A tryptophan sits on a loop of this target, an MmcQ/YjbR family DNA-binding protein from Xanthomonadales, and offers a binder both a broad aromatic face and a hydrogen-bonding nitrogen. The site around it also includes a tyrosine, methionines, a second tryptophan and several positively charged side chains.

The target sequence: MDQTTLHAWLDPLPGVSHDIKWQDDLVYMVAGKMFAVYCFQGKNHGQISFKVEETRFLELTDQPHVIPAPYMARAHWVSVLPSAAWSPAEFKKVLLHAYQLVRARLPKKTQRELGAN

The starting design, a 94-residue minibinder: SKREKIRLQKKAAGEILEELEEEAKEVKNPAVKDLLAAYMDAIEKLKNGASIEDVLSRIQAVSDVQADAQEDEELKKAIQELAAKVQELVKELQ

Folding the sequences together gives this model.
Amino acid sequence: MDQTTLHAWLDPLPGVSHDIKWQDDLVYMVAGKMFAVYCFQGKNHGQISFKVEETRFLELTDQPHVIPAPYMARAHWVSVLPSAAWSPAEFKKVLLHAYQLVRARLPKKTQRELGAN
Amino acid sequence: SKREKIRLQKKAAGEILEELEEEAKEVKNPAVKDLLAAYMDAIEKLKNGASIEDVLSRIQAVSDVQADAQEDEELKKAIQELAAKVQELVKELQ
Repeated sequence: MDQTTLHAWLDPLPGVSHDIKWQDDLVYMVAGKMFAVYCFQGKNHGQISFKVEETRFLELTDQPHVIPAPYMARAHWVSVLPSAAWSPAEFKKVLLHAYQLVRARLPKKTQRELGAN
Repeated sequence: SKREKIRLQKKAAGEILEELEEEAKEVKNPAVKDLLAAYMDAIEKLKNGASIEDVLSRIQAVSDVQADAQEDEELKKAIQELAAKVQELVKELQ
């Protein structure tokens, strides 16, 4: 996983922006709300954190190398460690779903604006 | 001097951390406990050379995610109170 791949997957999505924060983290947002974080350098290099559904949270965190995201577990964020050996397809699926989950909680006016051309 | 500035930063961070640690002992709400732990972790990084800007950005991000995910009046109130404490730290370090 790298920044170029994430940009290709996520930048085309309506309302998506990204920024580098906290030295080591590439943060993806929809209408200013975070939905995914990729640690691209430093101690936690390769770690990807993202929003999941409550029912998926328990399933995912029961797996080795997938942990509750520090301080955001109650918001149903998980962190996938670089040792998890997930395929690119698995990451793309969960990251697109994270986008949809956060988008669905935006104000209805904002959601309609993102659906417009 | 650089040594004196670093010592003052560590002292200011230590004072706020001590206050937050005492507050955390009396909090029963699990979401508020997690919020306090996140604030303390971020403020601890000041003692290790993190910029105040990075600390504020990290605190804001965690607070936003938690507040958006939970309908918890006690959590929202705690976020407001902690924001005030962080503003005092910012002033002391400027």

At the start, the binder's second helix lay along target Tyr71 and Arg74, while its third ran from target Trp22 across Met34, Met72 and Trp77 to Lys33, Ala75 and Arg105. Every structure and effect described here came from computation, and none was measured. Each step made substitutions in the binder and was compared with the baseline, the best design up to that point.

## Step 1: Arg58→Pro

Binder Arg58, in the third helix, rested against target Trp22. Proline here was predicted to destabilize the complex severely. It made no lasting target contact, and although binder Val62 now met target Tyr71, the Ser57 hydrogen bond to target Trp22 and other contacts along the helix disappeared. Proline lacks the backbone hydrogen a helix needs, so it probably disturbed its neighbours too.

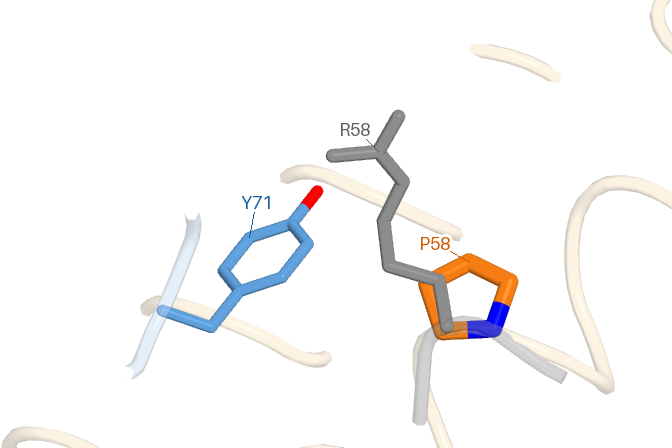
Arg58→Pro near target Tyr71, with the old binder laid onto the new pose, the old side chain in gray, the new in orange and target residues in blue. Each close-up shows one of several predicted models, with close polar atoms joined by dashes; the text goes by what most predictions agree on, which may be fewer bonds.

## Step 2: Ser57→Ile

Binder Ser57 formed a hydrogen bond with target Trp22. Exchanging it for isoleucine was expected to reduce affinity sharply, and the binder could no longer be placed reliably. Isoleucine is bulkier and has no hydroxyl, so crowding, the missing bond or both may have been responsible.

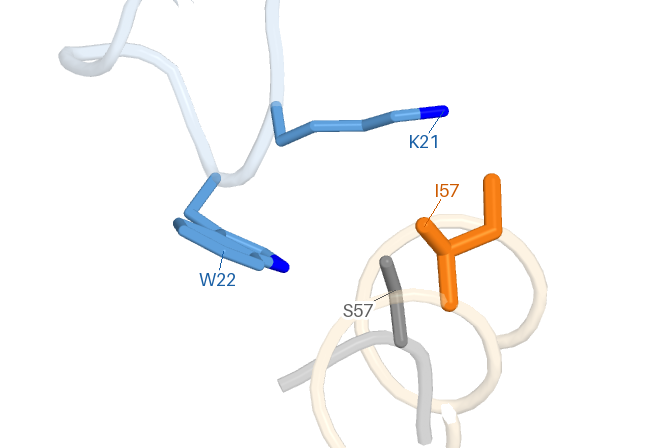
Ser57→Ile beside target Lys21 and Trp22.

## Step 3: Asp41→Trp/Ala69→Ile

Binder Asp41, in the second helix, touched target Tyr71, and Ala69, in the third, touched target Ala75. Enlarging both was predicted to be highly deleterious. Trp41 still met the tyrosine, and Ile69 reached target Arg74 as well as Ala75. The contacts do not explain the loss, and neither substitution can be singled out.

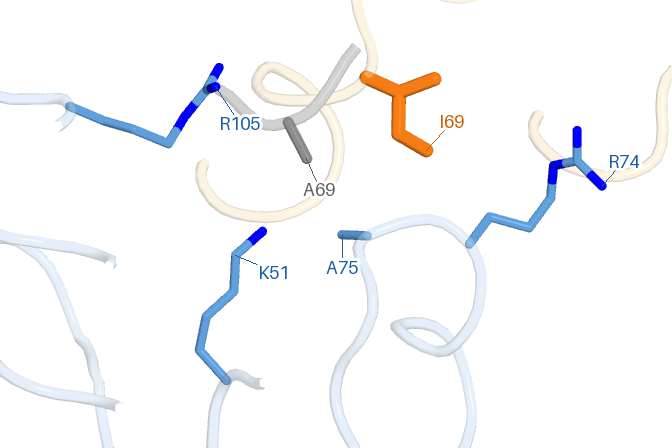
Ala69→Ile among target Lys51, Arg74, Ala75 and Arg105.

## Step 4: Ala31→Asn

Binder Ala31, in the second helix, only grazed target Arg74. Asparagine was predicted to be neutral, and the baseline stayed. Asn31 hydrogen-bonded to the arginine, and binder Gln70 gained a bond to that residue's backbone. Such bonds at an interface's edge may do little more than replace bonds to water.

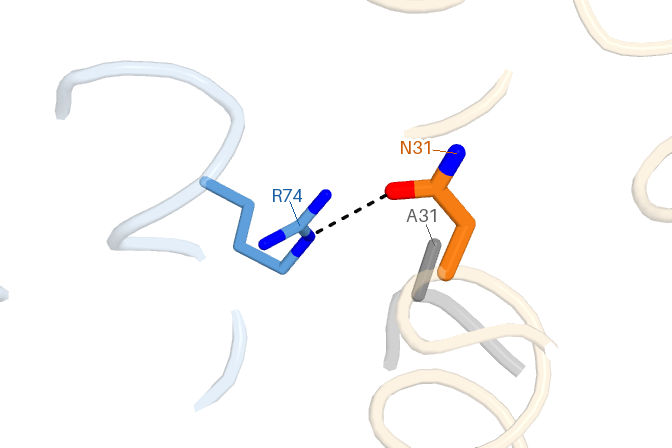
Ala31→Asn next to target Arg74.

## Step 5: Arg58→Met

This step returned to binder Arg58 and its contact with target Trp22. Methionine was expected to hurt, though less than proline had. Met58 still lay against the ring and suits a helix well, so a long flexible chain was apparently not enough. Arginine's positive charge, which can interact favorably with an aromatic face, may have mattered.

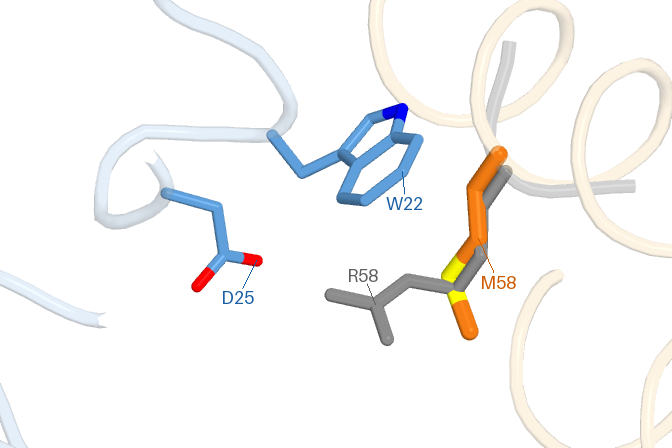
Arg58→Met with target Trp22 and Asp25.

## Step 6: Asp34→Tyr/Ala61→Val

Binder Asp34 sat against target Arg74, while Ala61, in the third helix, nestled against target Trp22 and Met34. Together, the substitutions were predicted to be very damaging, and no trustworthy binding position emerged. The pair removed a negative charge beside an arginine and added a branched side chain at a close contact. Either could have contributed.

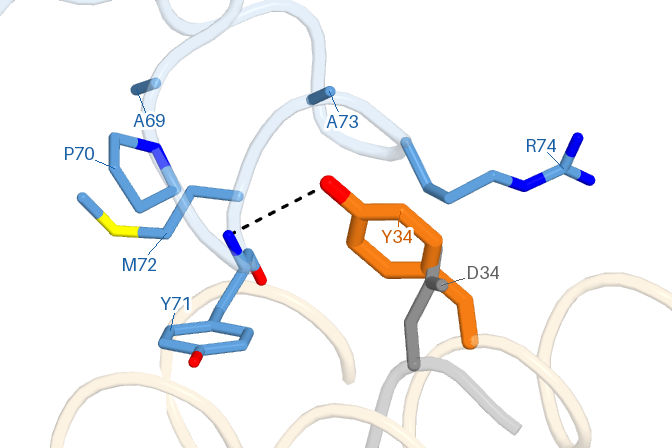
Asp34→Tyr with the target stretch from Ala69 to Arg74.

## Step 7: Ala31→Ser

Binder Ala31, at the fringe of target Arg74, was changed to serine. The substitution was predicted to be tolerated, with no real gain, and was not kept. Ser31 made the same glancing contact. Taken with asparagine, this suggests that the position contributes little.

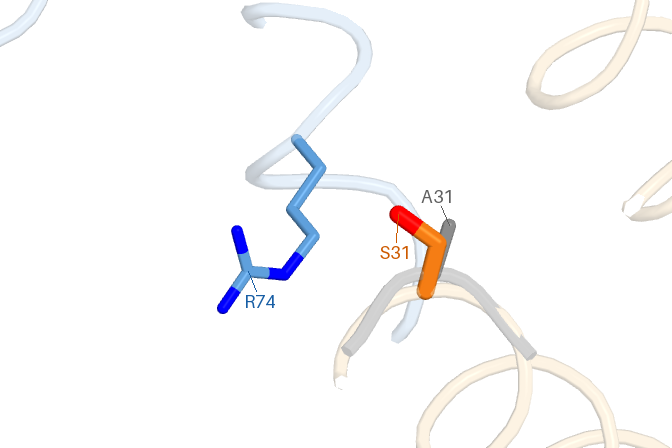
Ala31→Ser next to target Arg74.

## Step 8: Ala37→Trp/Ala69→Leu

Binder Ala37, in the second helix, contacted target Tyr71, and Ala69 contacted target Ala75. A large drop in affinity was expected from this pair. Trp37 kept the tyrosine contact, and Leu69 extended to target Arg74 while still touching Ala75. The added bulk may have prevented a close fit, but its cost cannot be divided between the positions.

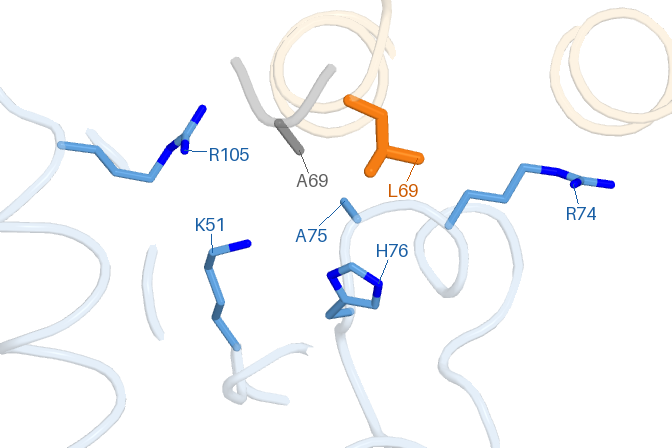
Ala69→Leu among target Lys51, Arg74, Ala75, His76 and Arg105.

## Step 9: Ala38→Glu

Binder Ala38 was another second-helix neighbour of target Tyr71. Glutamate was expected neither to help nor to hurt, so alanine remained. Glu38 still touched the ring, which suggests room for a longer side chain. Elsewhere, binder Gln66 lost its hydrogen bond to the tyrosine's backbone, and binder Lys76 came near the similarly charged target Arg105, with no evident net cost.

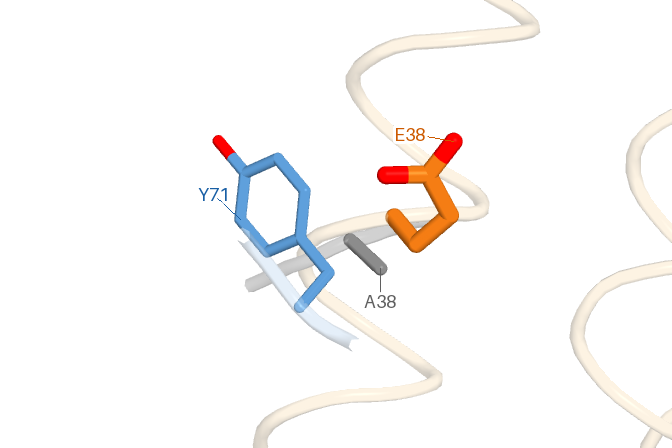
Ala38→Glu against target Tyr71.

## Step 10: Ala37→Val/Ala61→Gly

Binder Ala37 lay by target Tyr71, and Ala61 by target Trp22 and Met34. This combination was predicted to destabilize the complex. Val37 held no consistent contact and Gly61 only brushed its partners, although binder Val65 gained contact with target Met34 and Asp68 leaned against target Lys33. Glycine removes a methyl group and loosens helices, a plausible cause that this pair alone could not establish.

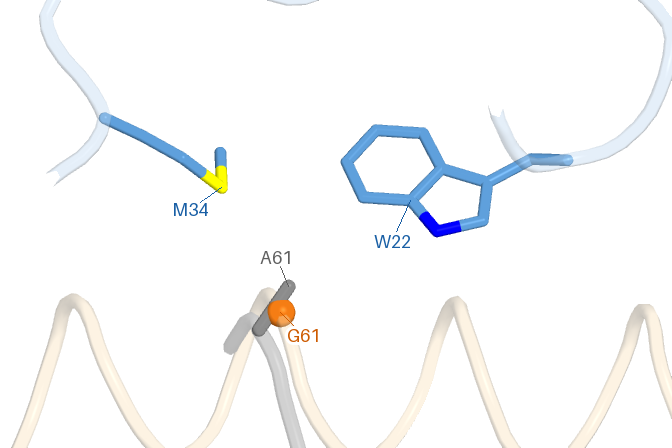
Ala61→Gly facing target Trp22 and Met34.

## Step 11: Asp54→His/Ala69→Leu

Binder Asp54, in the third helix, skimmed target Trp22 and Gln23, while Ala69 met target Ala75. The predicted effect was strongly deleterious, and the binder's placement became uncertain. Every pair that enlarged position 69 had now fared badly. That hints at limited room there, although the position was never changed alone.

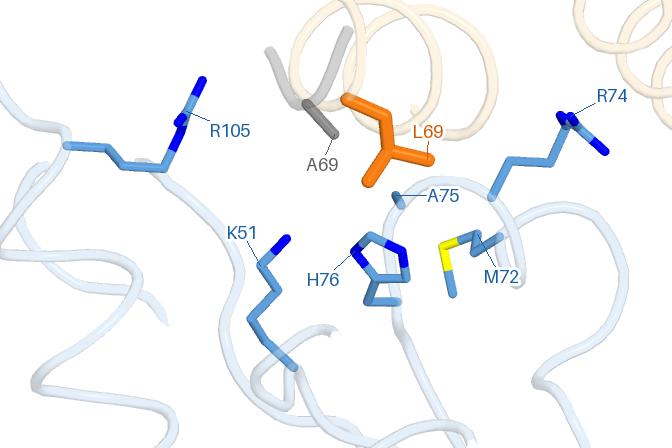
Ala69→Leu laid onto the earlier design's pose, with target Lys51, Met72, Arg74, Ala75, His76 and Arg105.

## Step 12: Ala61→Met

Here binder Ala61, against target Trp22 and Met34, was replaced on its own. Methionine was expected to reduce affinity. It kept both partners and also reached target Lys21 and Met29, so touching more of the target brought no benefit. A longer chain may hold the helix away from a surface that alanine lets it approach closely.

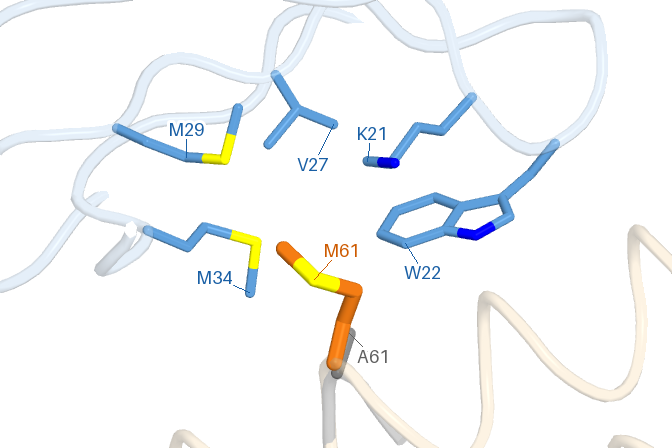
Ala61→Met among target Lys21, Trp22, Val27, Met29 and Met34.

## Step 13: Asp34→Trp

Binder Asp34, the neighbour of target Arg74, became tryptophan. This was predicted to destabilize the complex greatly, and no dependable arrangement of the two proteins was found. Aromatic rings can stack with arginine, but this spot seems to prefer a small acidic group. Size and charge changed together, so either might explain it.

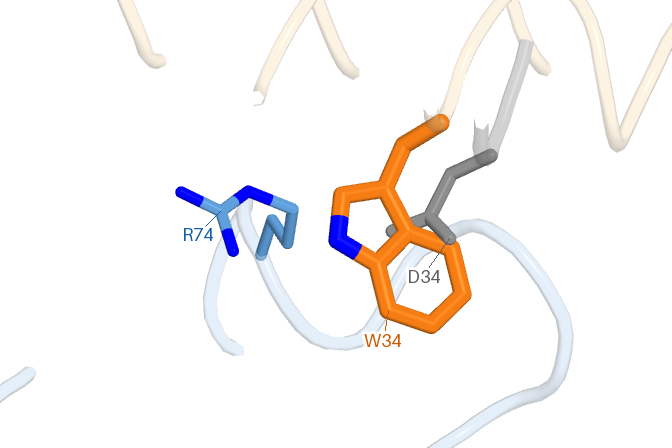
Asp34→Trp beside target Arg74.

## Step 14: Asp34→Trp/Asp41→Ile

Both second-helix aspartates were replaced, Asp34 by target Arg74 and Asp41 by target Tyr71. The pair was expected to hurt badly, again leaving the binding position unresolved. Trp34 had done as much alone, so the result showed only that Ile41 did not rescue it.

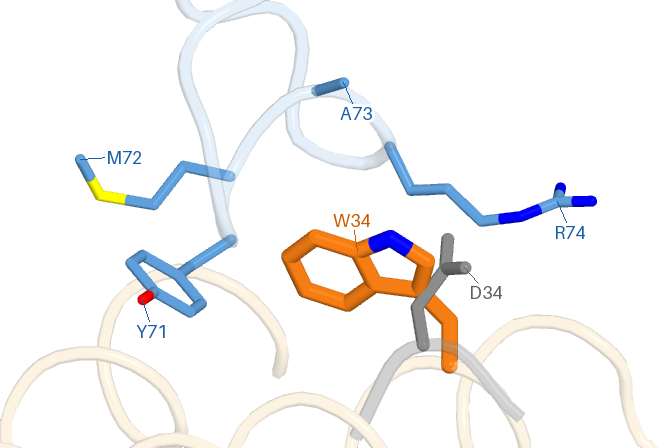
Asp34→Trp with target Tyr71, Met72, Ala73 and Arg74.

## Step 15: Asp68→Lys

Binder Asp68, in the third helix, formed a salt bridge with target Lys33, and its backbone hydrogen-bonded to target Arg105. Reversing the charge was predicted to be damaging. The backbone bond survived, but Lys68 now lay against the target lysine. Trading attraction for repulsion is the likely reason.

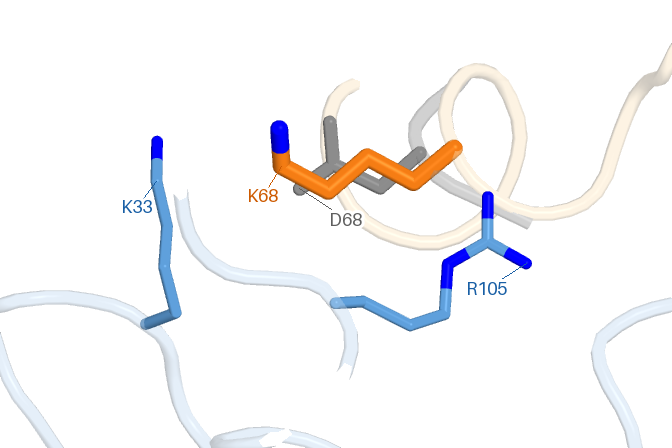
Asp68→Lys with target Lys33 and Arg105.

## Step 16: Ala37→Val

Binder Ala37, against target Tyr71, was changed to valine alone. The substitution was predicted to be advantageous, and this design became the baseline. Val37 kept the contact, while binder Gln66 lost its bond to the tyrosine's backbone. A little more nonpolar surface may have suited the ring. The result also pointed to Gly61 as the likely liability in step 10.

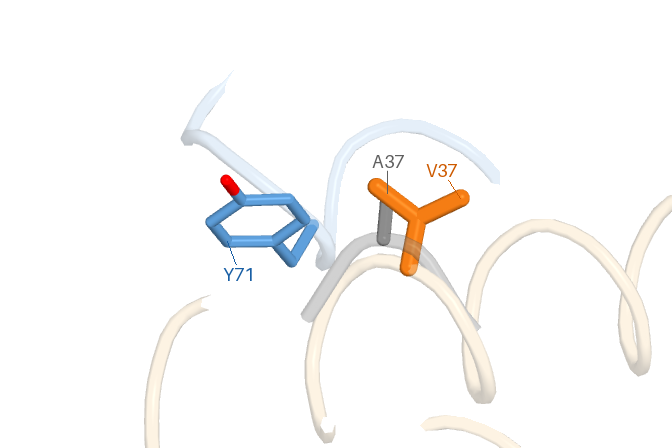
Ala37→Val against target Tyr71.

## Step 17: Ala61→Ile

With Val37 in place, binder Ala61, the partner of target Trp22 and Met34, became isoleucine. It was predicted to be severely deleterious. Ile61 touched both and added target Lys21, but binder Asp54 lost its contact with Trp22, and Ser57 lost its hydrogen bond to it. The rigid, branched side chain probably pushed this part of the helix away from the tryptophan.

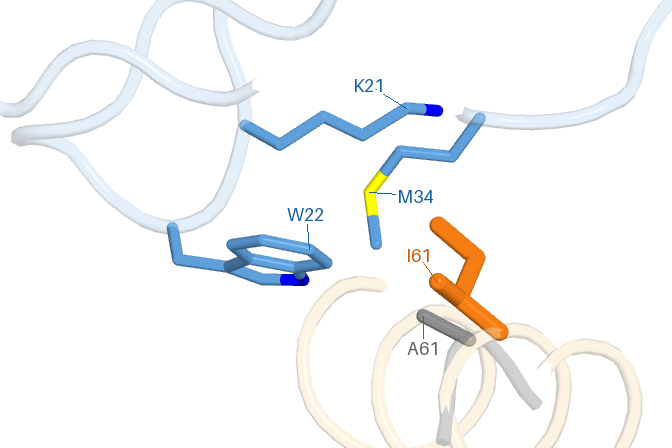
Ala61→Ile with target Lys21, Trp22 and Met34.

## Step 18: Val37→Ala/Gln70→Glu

Binder Val37 contacted target Tyr71, and Gln70, in the loop after the third helix, lightly touched target Arg105. Restoring alanine while introducing glutamate was expected to enhance affinity, and both substitutions were kept. Ala37 still met the tyrosine, whereas Glu70 had no persistent target contact. Its own contacts do not explain the gain, though extra negative charge may suit this positive region.

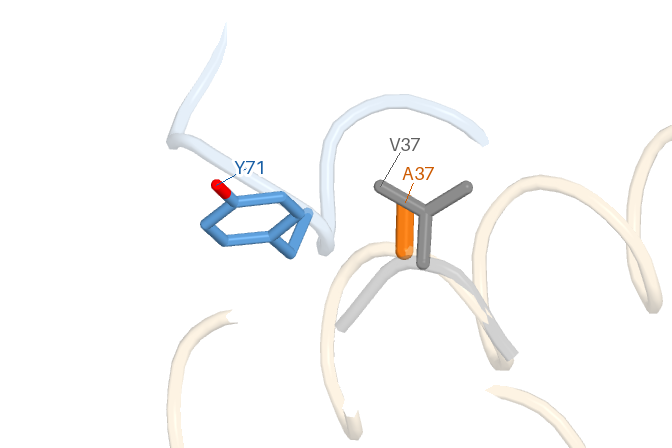
Val37→Ala against target Tyr71.

## The resulting design

The best design overall came from step 18: SKREKIRLQKKAAGEILEELEEEAKEVKNPAVKDLLAAYMDAIEKLKNGASIEDVLSRIQAVSDVQADAEEDEELKKAIQELAAKVQELVKELQ

Because position 37 had returned to alanine, it differed from the start only by Gln70→Glu. That comparison isolated the substitution, which was predicted to stabilize the complex substantially. In the confidently modelled interface, binder Asp34 formed a salt bridge with target Arg74, Asp68 with Lys33, and Glu71 with Arg105. Glu70 may therefore have acted indirectly, through overall charge or the position of its loop.

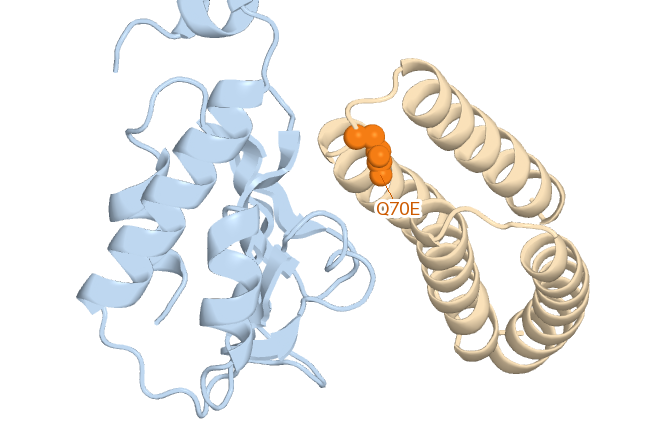
The final complex, with the target in pale blue, the binder in pale orange and the side chain that differs from the start as orange spheres.

## What this target wants from a binder

The predictions favor a close-fitting third helix with serine at binder position 57 to hydrogen-bond with target Trp22, arginine at 58 to lie against it, and alanine at 61 to fit by Trp22 and Met34. Binder Val65, never varied, covered target Met72 and Trp77. Against target Tyr71, alanine or valine suited position 37, while 38 accepted glutamate and the peripheral 31 accepted small polar residues.

Around this core, the predictions favor acidic binder residues: aspartate at 34 for target Arg74, aspartate at 68 for Lys33, and glutamate at 70, next to the Glu71 that paired with Arg105. They argue against proline at 58, lysine at 68, aromatic rings at 34, isoleucine at 57 and anything larger than alanine at 61. Glycine at 61 and bulky residues at 37, 41, 54 and 69 also look risky, although they were seen only in pairs.